# Mutations in a 63-residue minibinder against tartronate semialdehyde reductase

The most distinctive feature of this site is a phenylalanine carried on a loop, with a glycine on one side and an arginine on the other, and a lysine and a proline just before them. The target is tartronate semialdehyde reductase from Bacteria, an enzyme that reduces tartronate semialdehyde to glycerate; the chain shown may be one domain of it.

Target sequence: MGGDKAIFDKYYDLMKAMAGSVVHTGEIGAGNVTKLANQVIVALNIAAMSEALTLATKAGVNPDLVYQAIRGGLAGSTVLDAKAPMVMDRNFKPGFRIDLHIKDLANALDTSHGVGAQLPLTAAVMEMMQALRADGLGTADHSALACYYEKLAKVEVTR

That phenylalanine is F96 of the target, in the loop segment N91, K93, P94, G95, F96 and R97. Around it, target helices offer two acids (D81, D89), a base (K83) and greasy or compact surface (A82, P85, M86, L100). A partner therefore meets both charge and hydrophobic patches.

The binder is a small helical protein. Helix 2 and helix 3, joined by a loop around residues 24 to 27, contain every position changed below.

Starting binder: SLRAELARLRTVRDMFRLFRRYILADDDPDEEDFELFEEVDMAASMGNVEEMRRLIEELIRRR

Everything here, poses and outcomes alike, is computed, not measured. The starting binder has no reliable modelled pose, so its contacts cannot be assigned at the outset. Each step below is compared with the baseline, the best design so far.

## 1. R20K

R20 sits in helix 2 of the binder. The mutation to lysine keeps the positive charge but replaces arginine's broad, flat head group with a single amine. With no dependable pose for the baseline, what R20 touches is unknown.

The modelled interaction gets weaker, and R20 stays. K20 has no dependable contacts either, so the model does not explain the loss; it suggests only that equal charge does not make the two residues interchangeable.

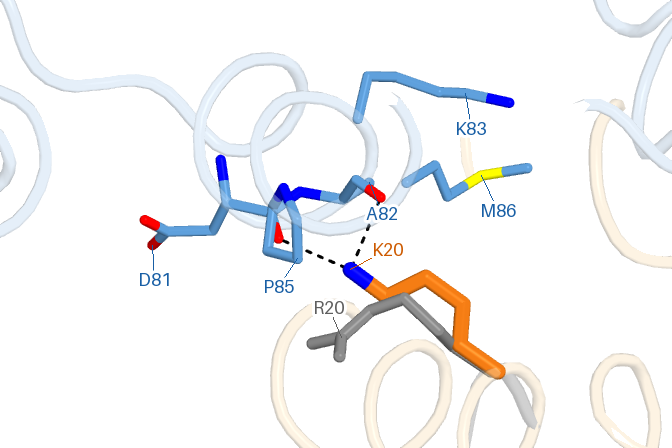
Close-up of R20K, with the old side chain in gray, the new one in orange and target residues D81, A82, K83, P85 and M86 in blue. In every panel, a dashed line is a polar contact in that particular model; the discussion ignores those that don't recur across predictions.

## 2. E38R

E38 lies in helix 3. Changing it to arginine reverses its charge from negative to positive and lengthens the side chain. The baseline still gives no trustworthy contacts for E38.

This mutation is predicted to be harmful, and the baseline is unchanged. R38 cannot be placed with confidence. Extra positive charge may suit this site poorly, since the target already presents K83, K93 and R97, but no modelled contact confirms it.

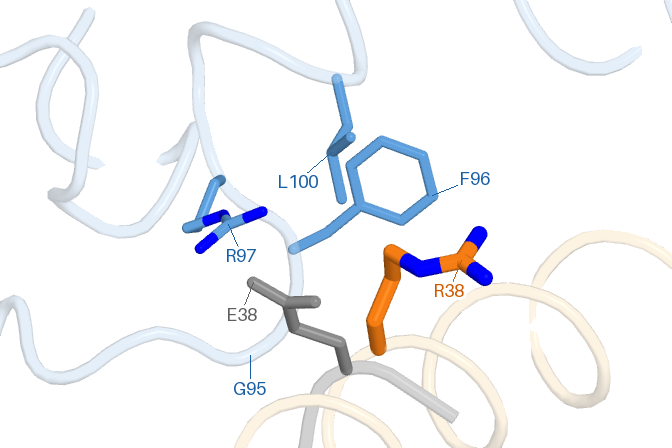
Close-up of E38R with target residues G95, F96, R97 and L100.

## 3. E32D, E38W and D41E

Three helix 3 positions change together. E32D shortens an acid, D41E lengthens one, and E38W replaces an acid with a large aromatic ring. None of the three original residues has an assignable partner on the target.

Predicted affinity decreases, so none of the mutations is carried forward. The new side chains have no reliable contacts, and the combination hides which of them matters. The most drastic change in character is E38W, which gives up a charge for bulk, but that alone does not make it the cause.

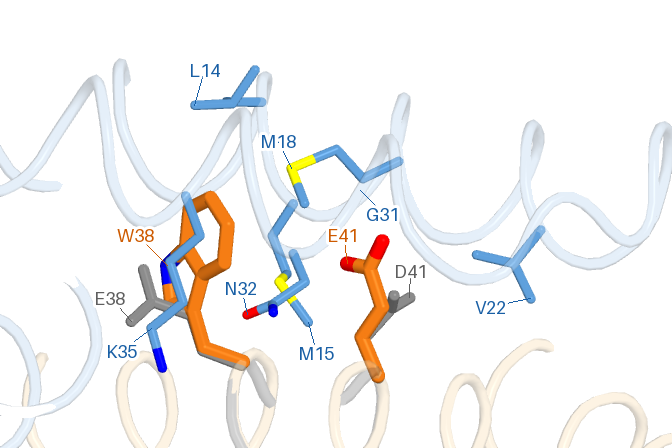
Close-up of E38W and D41E, with the old binder laid onto the new pose and target residues L14, M15, M18, V22, G31, N32 and K35.

## 4. F16M, A25M and E35Y

This step spans helix 2, the connecting loop and helix 3. F16M swaps an aromatic ring for a flexible hydrophobic chain, A25M enlarges a small loop residue, and E35Y trades an acid for a tyrosine. What the original residues touch is not resolved.

The set is predicted to destabilize the complex, and the baseline stands. No confident contacts appear for M16, M25 or Y35. The three changes cannot be separated, and the model offers no specific reason for the result.

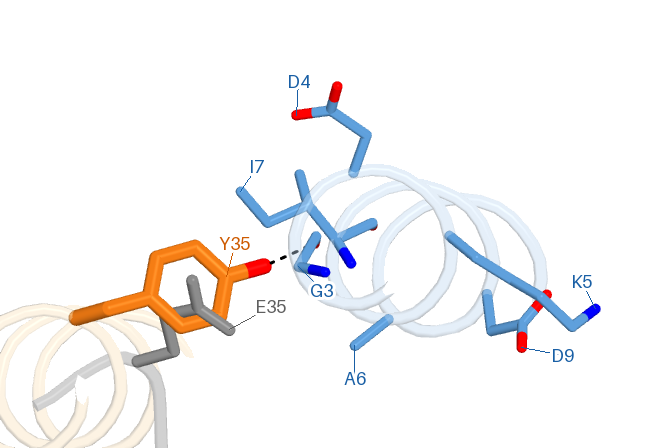
Close-up of E35Y with target residues G3, D4, K5, A6, I7 and D9.

## 5. S45A

S45 is near the end of helix 3. Alanine removes its hydroxyl group and leaves a small side chain that is comfortable in a helix. Whether S45 faces the target in the baseline is unclear.

Even this small mutation comes out as harmful in the prediction, and S45 is kept. A45 has no clear contact from which to draw a reason. Losing a polar group is the only certain chemical change.

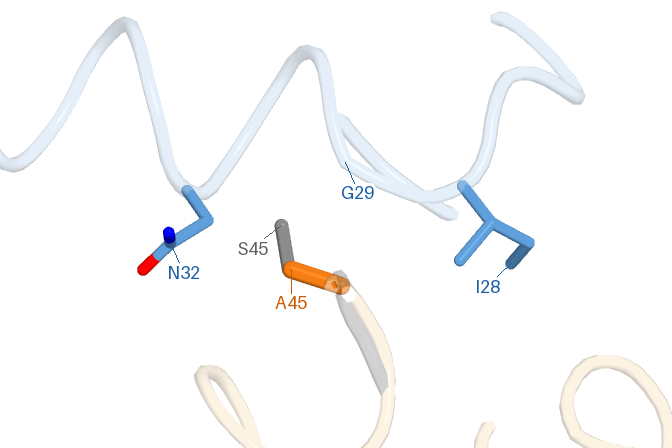
Close-up of S45A, with the old binder laid onto the new pose and target residues I28, G29 and N32.

## 6. F16V, E32S and F37Y

F16V cuts a helix 2 aromatic down to a small branched side chain. In helix 3, E32S removes a negative charge and F37Y adds a hydroxyl to an aromatic ring. Their starting contacts remain undefined.

The modelled interaction weakens, and all three original residues are retained. V16, S32 and Y37 have no dependable contacts. Lost bulk at position 16 is one possible contributor, though this combination cannot show it.

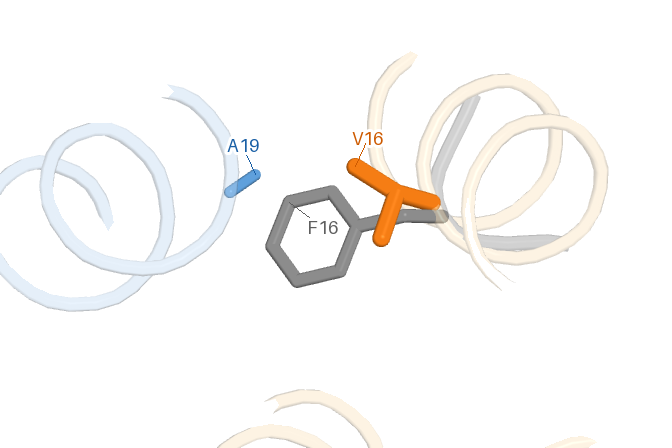
Close-up of F16V, with the old binder laid onto the new pose and target residue A19.

## 7. F16V

Here the helix 2 mutation is made alone. F16 keeps its aromatic ring in the baseline, but its partner on the target is still not defined; valine offers much less hydrophobic surface.

On its own, F16V is predicted to decrease affinity, so F16 remains. The new pose is no more trustworthy than the old one. The result fits a need for a larger side chain at this position, an inference from size rather than from a seen contact.

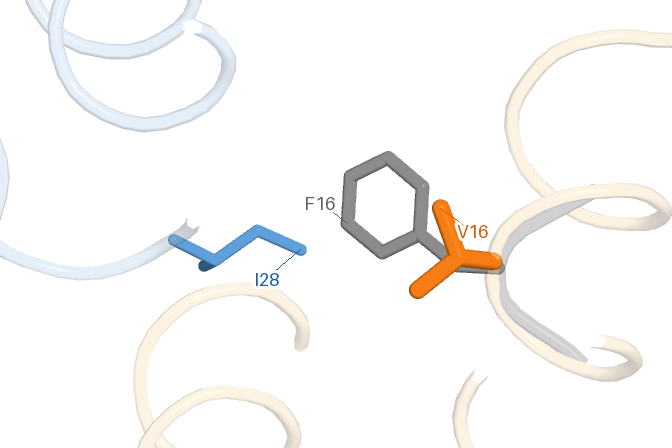
Close-up of F16V made alone, with the old binder laid onto the new pose and target residue I28.

## 8. E39I

E39 is in helix 3. Isoleucine replaces its negative charge with a branched hydrophobic side chain, which can help in a buried spot but costs solubility in an exposed one. The baseline does not show which situation applies.

The mutation is predicted to be harmful and is not adopted. I39 makes no contact that can be relied on, so the cause stays open; the lost charge may matter.

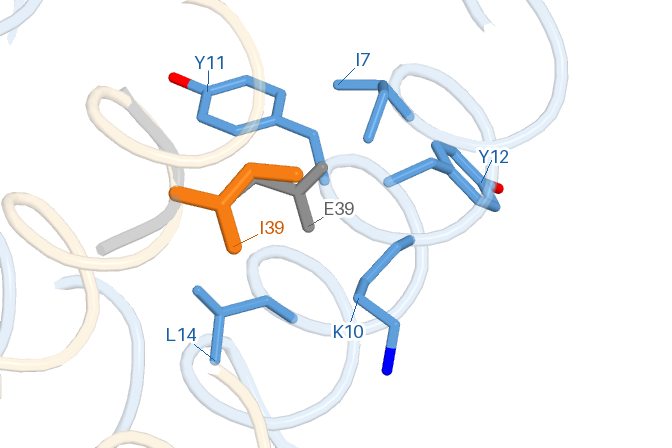
Close-up of E39I with target residues I7, K10, Y11, Y12 and L14.

## 9. R17Q, F37Y and E38Y

R17Q removes a positive charge from helix 2 while keeping a polar side chain. In helix 3, F37Y makes an aromatic residue more polar, and E38Y replaces an acid with an aromatic. The old residues have no contacts that can be stated with confidence.

Together they weaken the modelled interaction, and the baseline does not move. No reliable contacts emerge for Q17, Y37 or Y38, and nothing here isolates one mutation from the others.

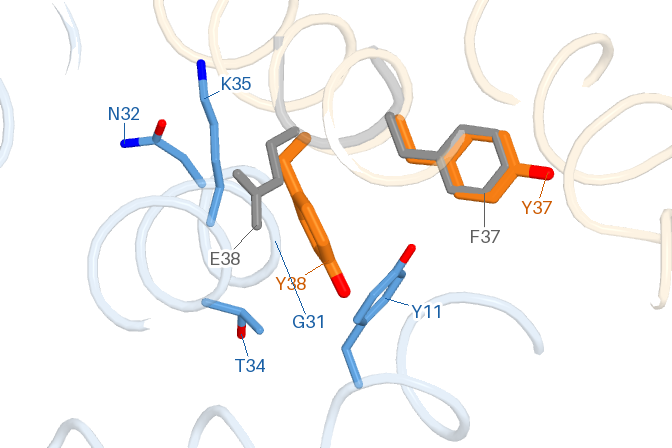
Close-up of F37Y and E38Y, with the old binder laid onto the new pose and target residues Y11, G31, N32, T34 and K35.

## 10. E38M

Position 38 in helix 3 is now changed alone, from glutamate to methionine. The side chain keeps a similar reach but becomes uncharged and hydrophobic. E38 still has no assigned partner in the baseline.

The mutation is predicted to be harmless, with predicted affinity about the same. It brings no gain, so E38 is kept. M38 has no confident contacts; its similar length may partly offset the lost charge.

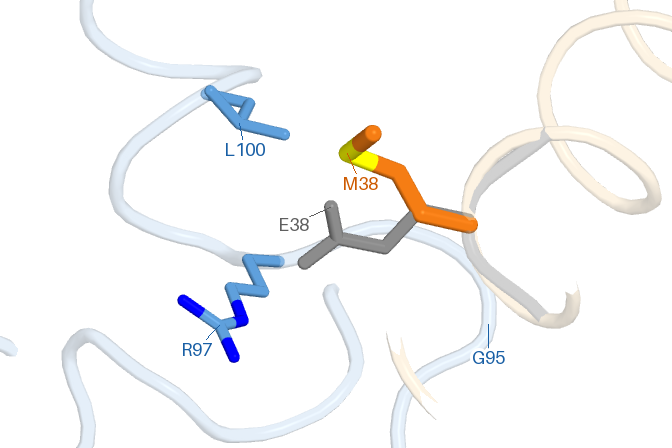
Close-up of E38M with target residues G95, R97 and L100.

## 11. R13K, A25Q and E38Y

R13K preserves a positive charge in helix 2 with a different head group. A25Q puts a longer polar side chain in the loop, and E38Y again places an aromatic in helix 3. The original contacts remain unresolved.

Predicted affinity falls, and none of the three is carried forward. K13, Q25 and Y38 all lack dependable contacts. E38Y has now appeared in two weaker combinations, but never alone, so its own effect is unknown.

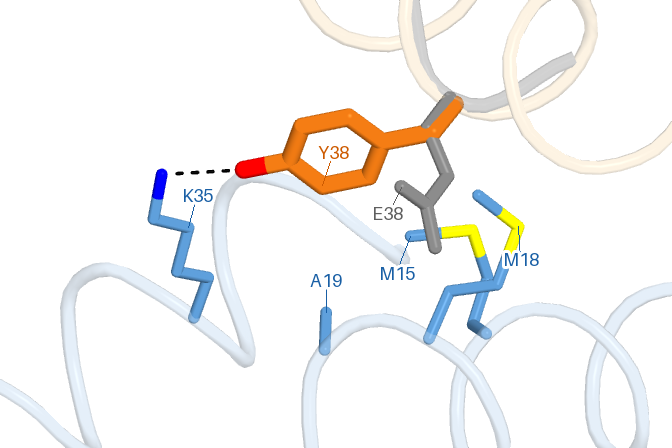
Close-up of E38Y, with the old binder laid onto the new pose and target residues M15, M18, A19 and K35.

## 12. F34L

F34 is in the first part of helix 3. Leucine keeps the position hydrophobic but is smaller and not aromatic. The baseline shows no trustworthy contact for F34.

F34L is predicted to stabilize the complex by a large margin, and it becomes part of the new baseline. A reliable pose now appears, yet L34 only grazes P94 of the target. That slight touch does not explain so large a change; the smaller side chain may simply be easier to accommodate.

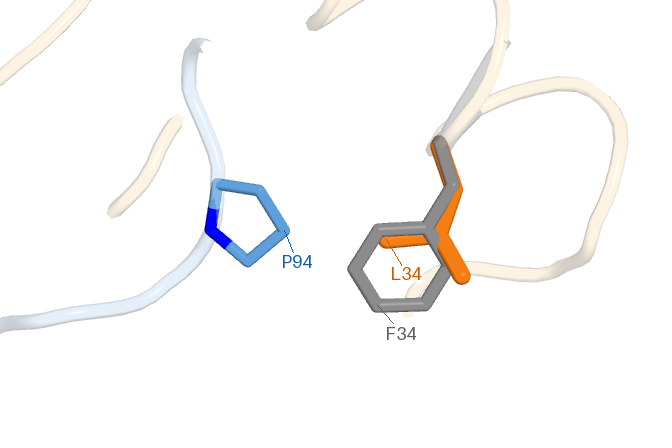
Close-up of F34L, with the old binder laid onto the new pose and target residue P94.

## 13. F37R

With a dependable pose, the old contacts can be read. F37, in helix 3 of the binder, rests against P94 in the target loop. Arginine gives up the aromatic ring for a long, positively charged side chain.

The modelled interaction gets plainly stronger, and F37R joins the baseline. R37 itself has only light contact with P94 and G95. Elsewhere, binder D27 gains a salt bridge with target K93, and this pairing of opposite charges may account for part of the gain.

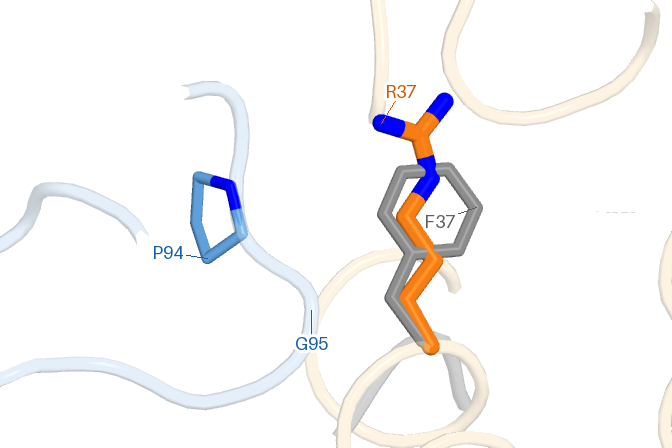
Close-up of F37R with target residues P94 and G95.

## 14. R20V, L24W and M42N

In the baseline, R20 of helix 2 lies against target residues P85 and M86. L24, in the loop, also meets M86, and its backbone hydrogen-bonds to K93. M42 of helix 3 packs against Q39 and F96. The mutations shorten and neutralize R20, enlarge L24 to an aromatic, and make M42 polar.

The combination is predicted to be strongly harmful, and the baseline is kept. The confident pose disappears, taking all these contacts with it. Putting polar asparagine where methionine meets F96 is a plausible part of the problem, but the three effects cannot be divided.

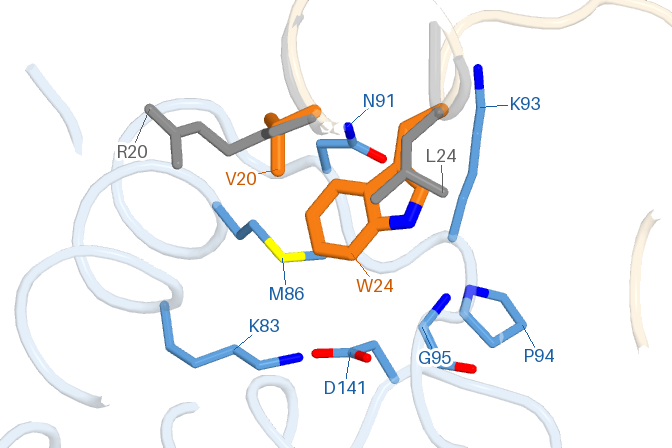
Close-up of R20V and L24W, with the variant laid onto the earlier design's pose and target residues K83, M86, N91, K93, P94, G95 and D141.

## 15. D41W

D41 in helix 3 forms a salt bridge with target K83 and packs against G95 and F96. It also sits close to target D141, a like charge that should be unfavorable. Tryptophan removes the negative charge and adds a large aromatic surface.

The mutation is predicted to destabilize the complex severely, so D41 stays. W41 has no reliable pose. Since this is a single mutation, the loss belongs to it, and the likeliest reason is that a neutral ring cannot replace the charge pairing with K83.

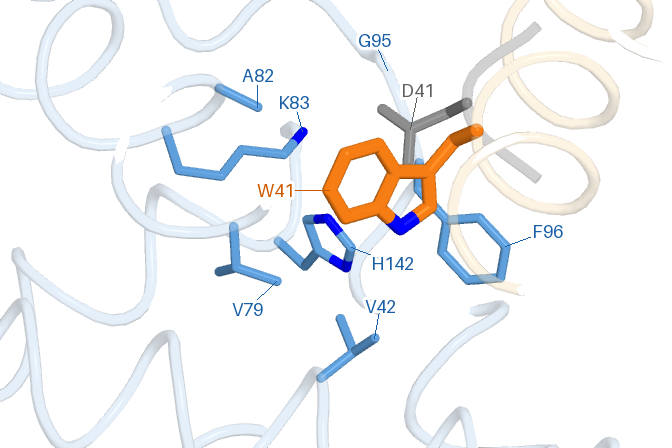
Close-up of D41W with target residues V42, V79, A82, K83, G95, F96 and H142.

## 16. D26E

D26 lies in the loop between helices 2 and 3 and makes only slight contact with target K93. Glutamate keeps the negative charge and extends the side chain a little.

Predicted affinity hardly changes, and D26 remains in the baseline. E26 makes the same slight contact with K93. Retaining the charge probably explains why the mutation is harmless, while the extra length buys nothing visible.

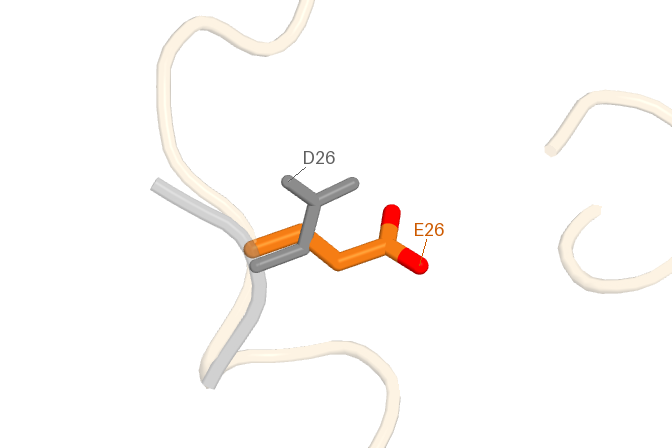
Close-up of D26E, where no target residue is close enough to be drawn.

## 17. A25T, V40A and M46F

A25, in the loop, grazes target K93. V40, in helix 3, has no steady contact with the target, while M46, later in that helix, packs against N38. The mutations add a small polar group at 25, trim position 40 and put an aromatic ring at 46.

Together they are predicted to be helpful, and all three enter the baseline. T25 still only grazes K93, and A40 has no steady contact. F46 now packs against both K35 and N38, and the backbone of L24 gains a hydrogen bond to N91, although V12 loses its packing on T78. The broader contact at F46 may contribute, but the gain belongs to the set.

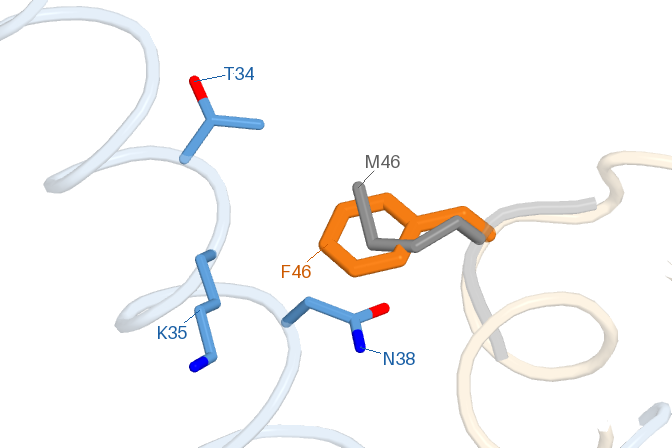
Close-up of M46F with target residues T34, K35 and N38.

## 18. D26P, L34V and M42I

D26 and L34 touch K93 and P94 of the target only lightly, whereas M42 packs against Q39 and F96. D26P puts a rigid, uncharged residue in the loop. L34V and M42I keep helix 3 hydrophobic but introduce side chains branched close to the backbone.

Predicted affinity drops sharply, and the baseline is unchanged. P26, V34 and I42 have no confident pose, so the earlier contacts are gone. The loss may reflect a changed shape at position 34 or 42, or the loop proline; the combination does not tell them apart.

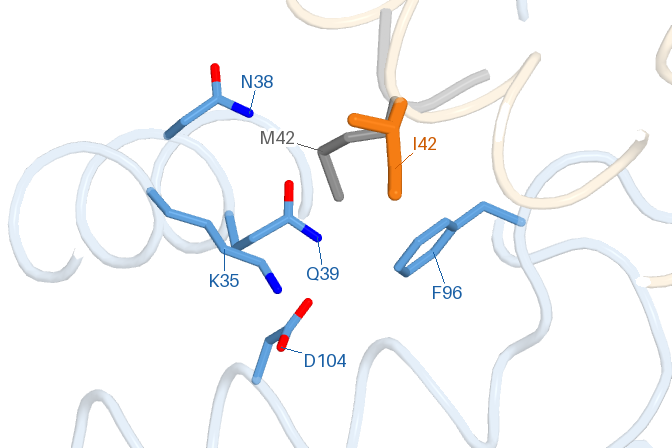
Close-up of M42I, with the variant laid onto the earlier design's pose and target residues K35, N38, Q39, F96 and D104.

## The overall best design

The best design is the baseline from step 17. It carries F34L, F37R, A25T, V40A and M46F, and it is predicted to bind far better than the starting binder, through an interface modelled with confidence.

Final binder: SLRAELARLRTVRDMFRLFRRYILTDDDPDEEDLELREEADMAASFGNVEEMRRLIEELIRRR

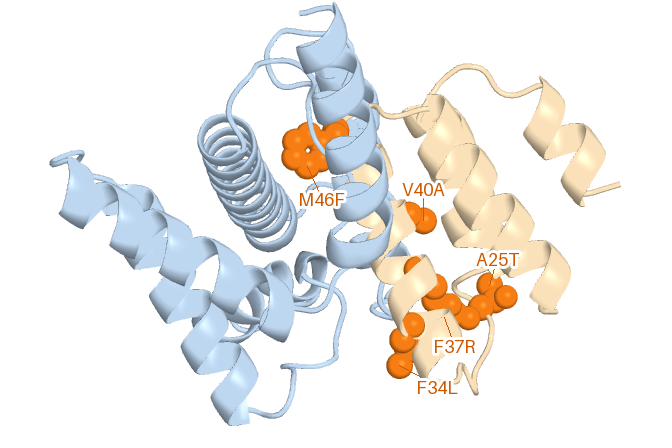
The whole final complex, with the target in pale blue, the binder in pale orange and the side chains that differ from the start as orange spheres.

## What this target wants from a binder

The predictions favor a binder that pairs charges across the site and fills the spaces between them with hydrophobic side chains. In helix 2 of the final model, R13 forms a salt bridge with target D81 and a hydrogen bond to the backbone of S77, and it packs on T78. R20 forms a salt bridge with D89 and rests on P85 and M86, despite a like charge nearby at R159. Arginine looks preferable to lysine at position 20, where lysine alone is predicted to be weaker; at 13, lysine was tried only in company.

Between these arginines, F16 packs on A82 and M86. Valine alone is predicted to be harmful there, so a large hydrophobic side chain is the safer choice. L24 adds packing on M86 and a backbone hydrogen bond to N91; its one replacement came in a group, so its own importance is unsettled.

Helix 3 serves the F96 loop. D41 pairs with K83 and packs on G95 and F96, and the predictions strongly disfavor tryptophan in its place. E38 pairs with R97, packs on L100 and shares a backbone hydrogen bond with G95. Arginine is predicted to be harmful at 38, yet methionine is about neutral, so avoiding positive charge there seems to matter more than keeping the acid. M42 meets Q39 and F96; both sets that replaced it fared much worse, which favors keeping methionine without proving it essential.

At the edges, the predictions favor leucine over phenylalanine at 34 and arginine over phenylalanine at 37, even though neither new side chain makes more than light contact. Phenylalanine at 46, packing on K35 and N38, is promising but was tested only alongside A25T and V40A. A negative charge at 26 can be aspartate or glutamate with little predicted difference. Above all, the predictions advise against giving up the charge that faces K83 or shrinking the hydrophobic side chain that faces M86.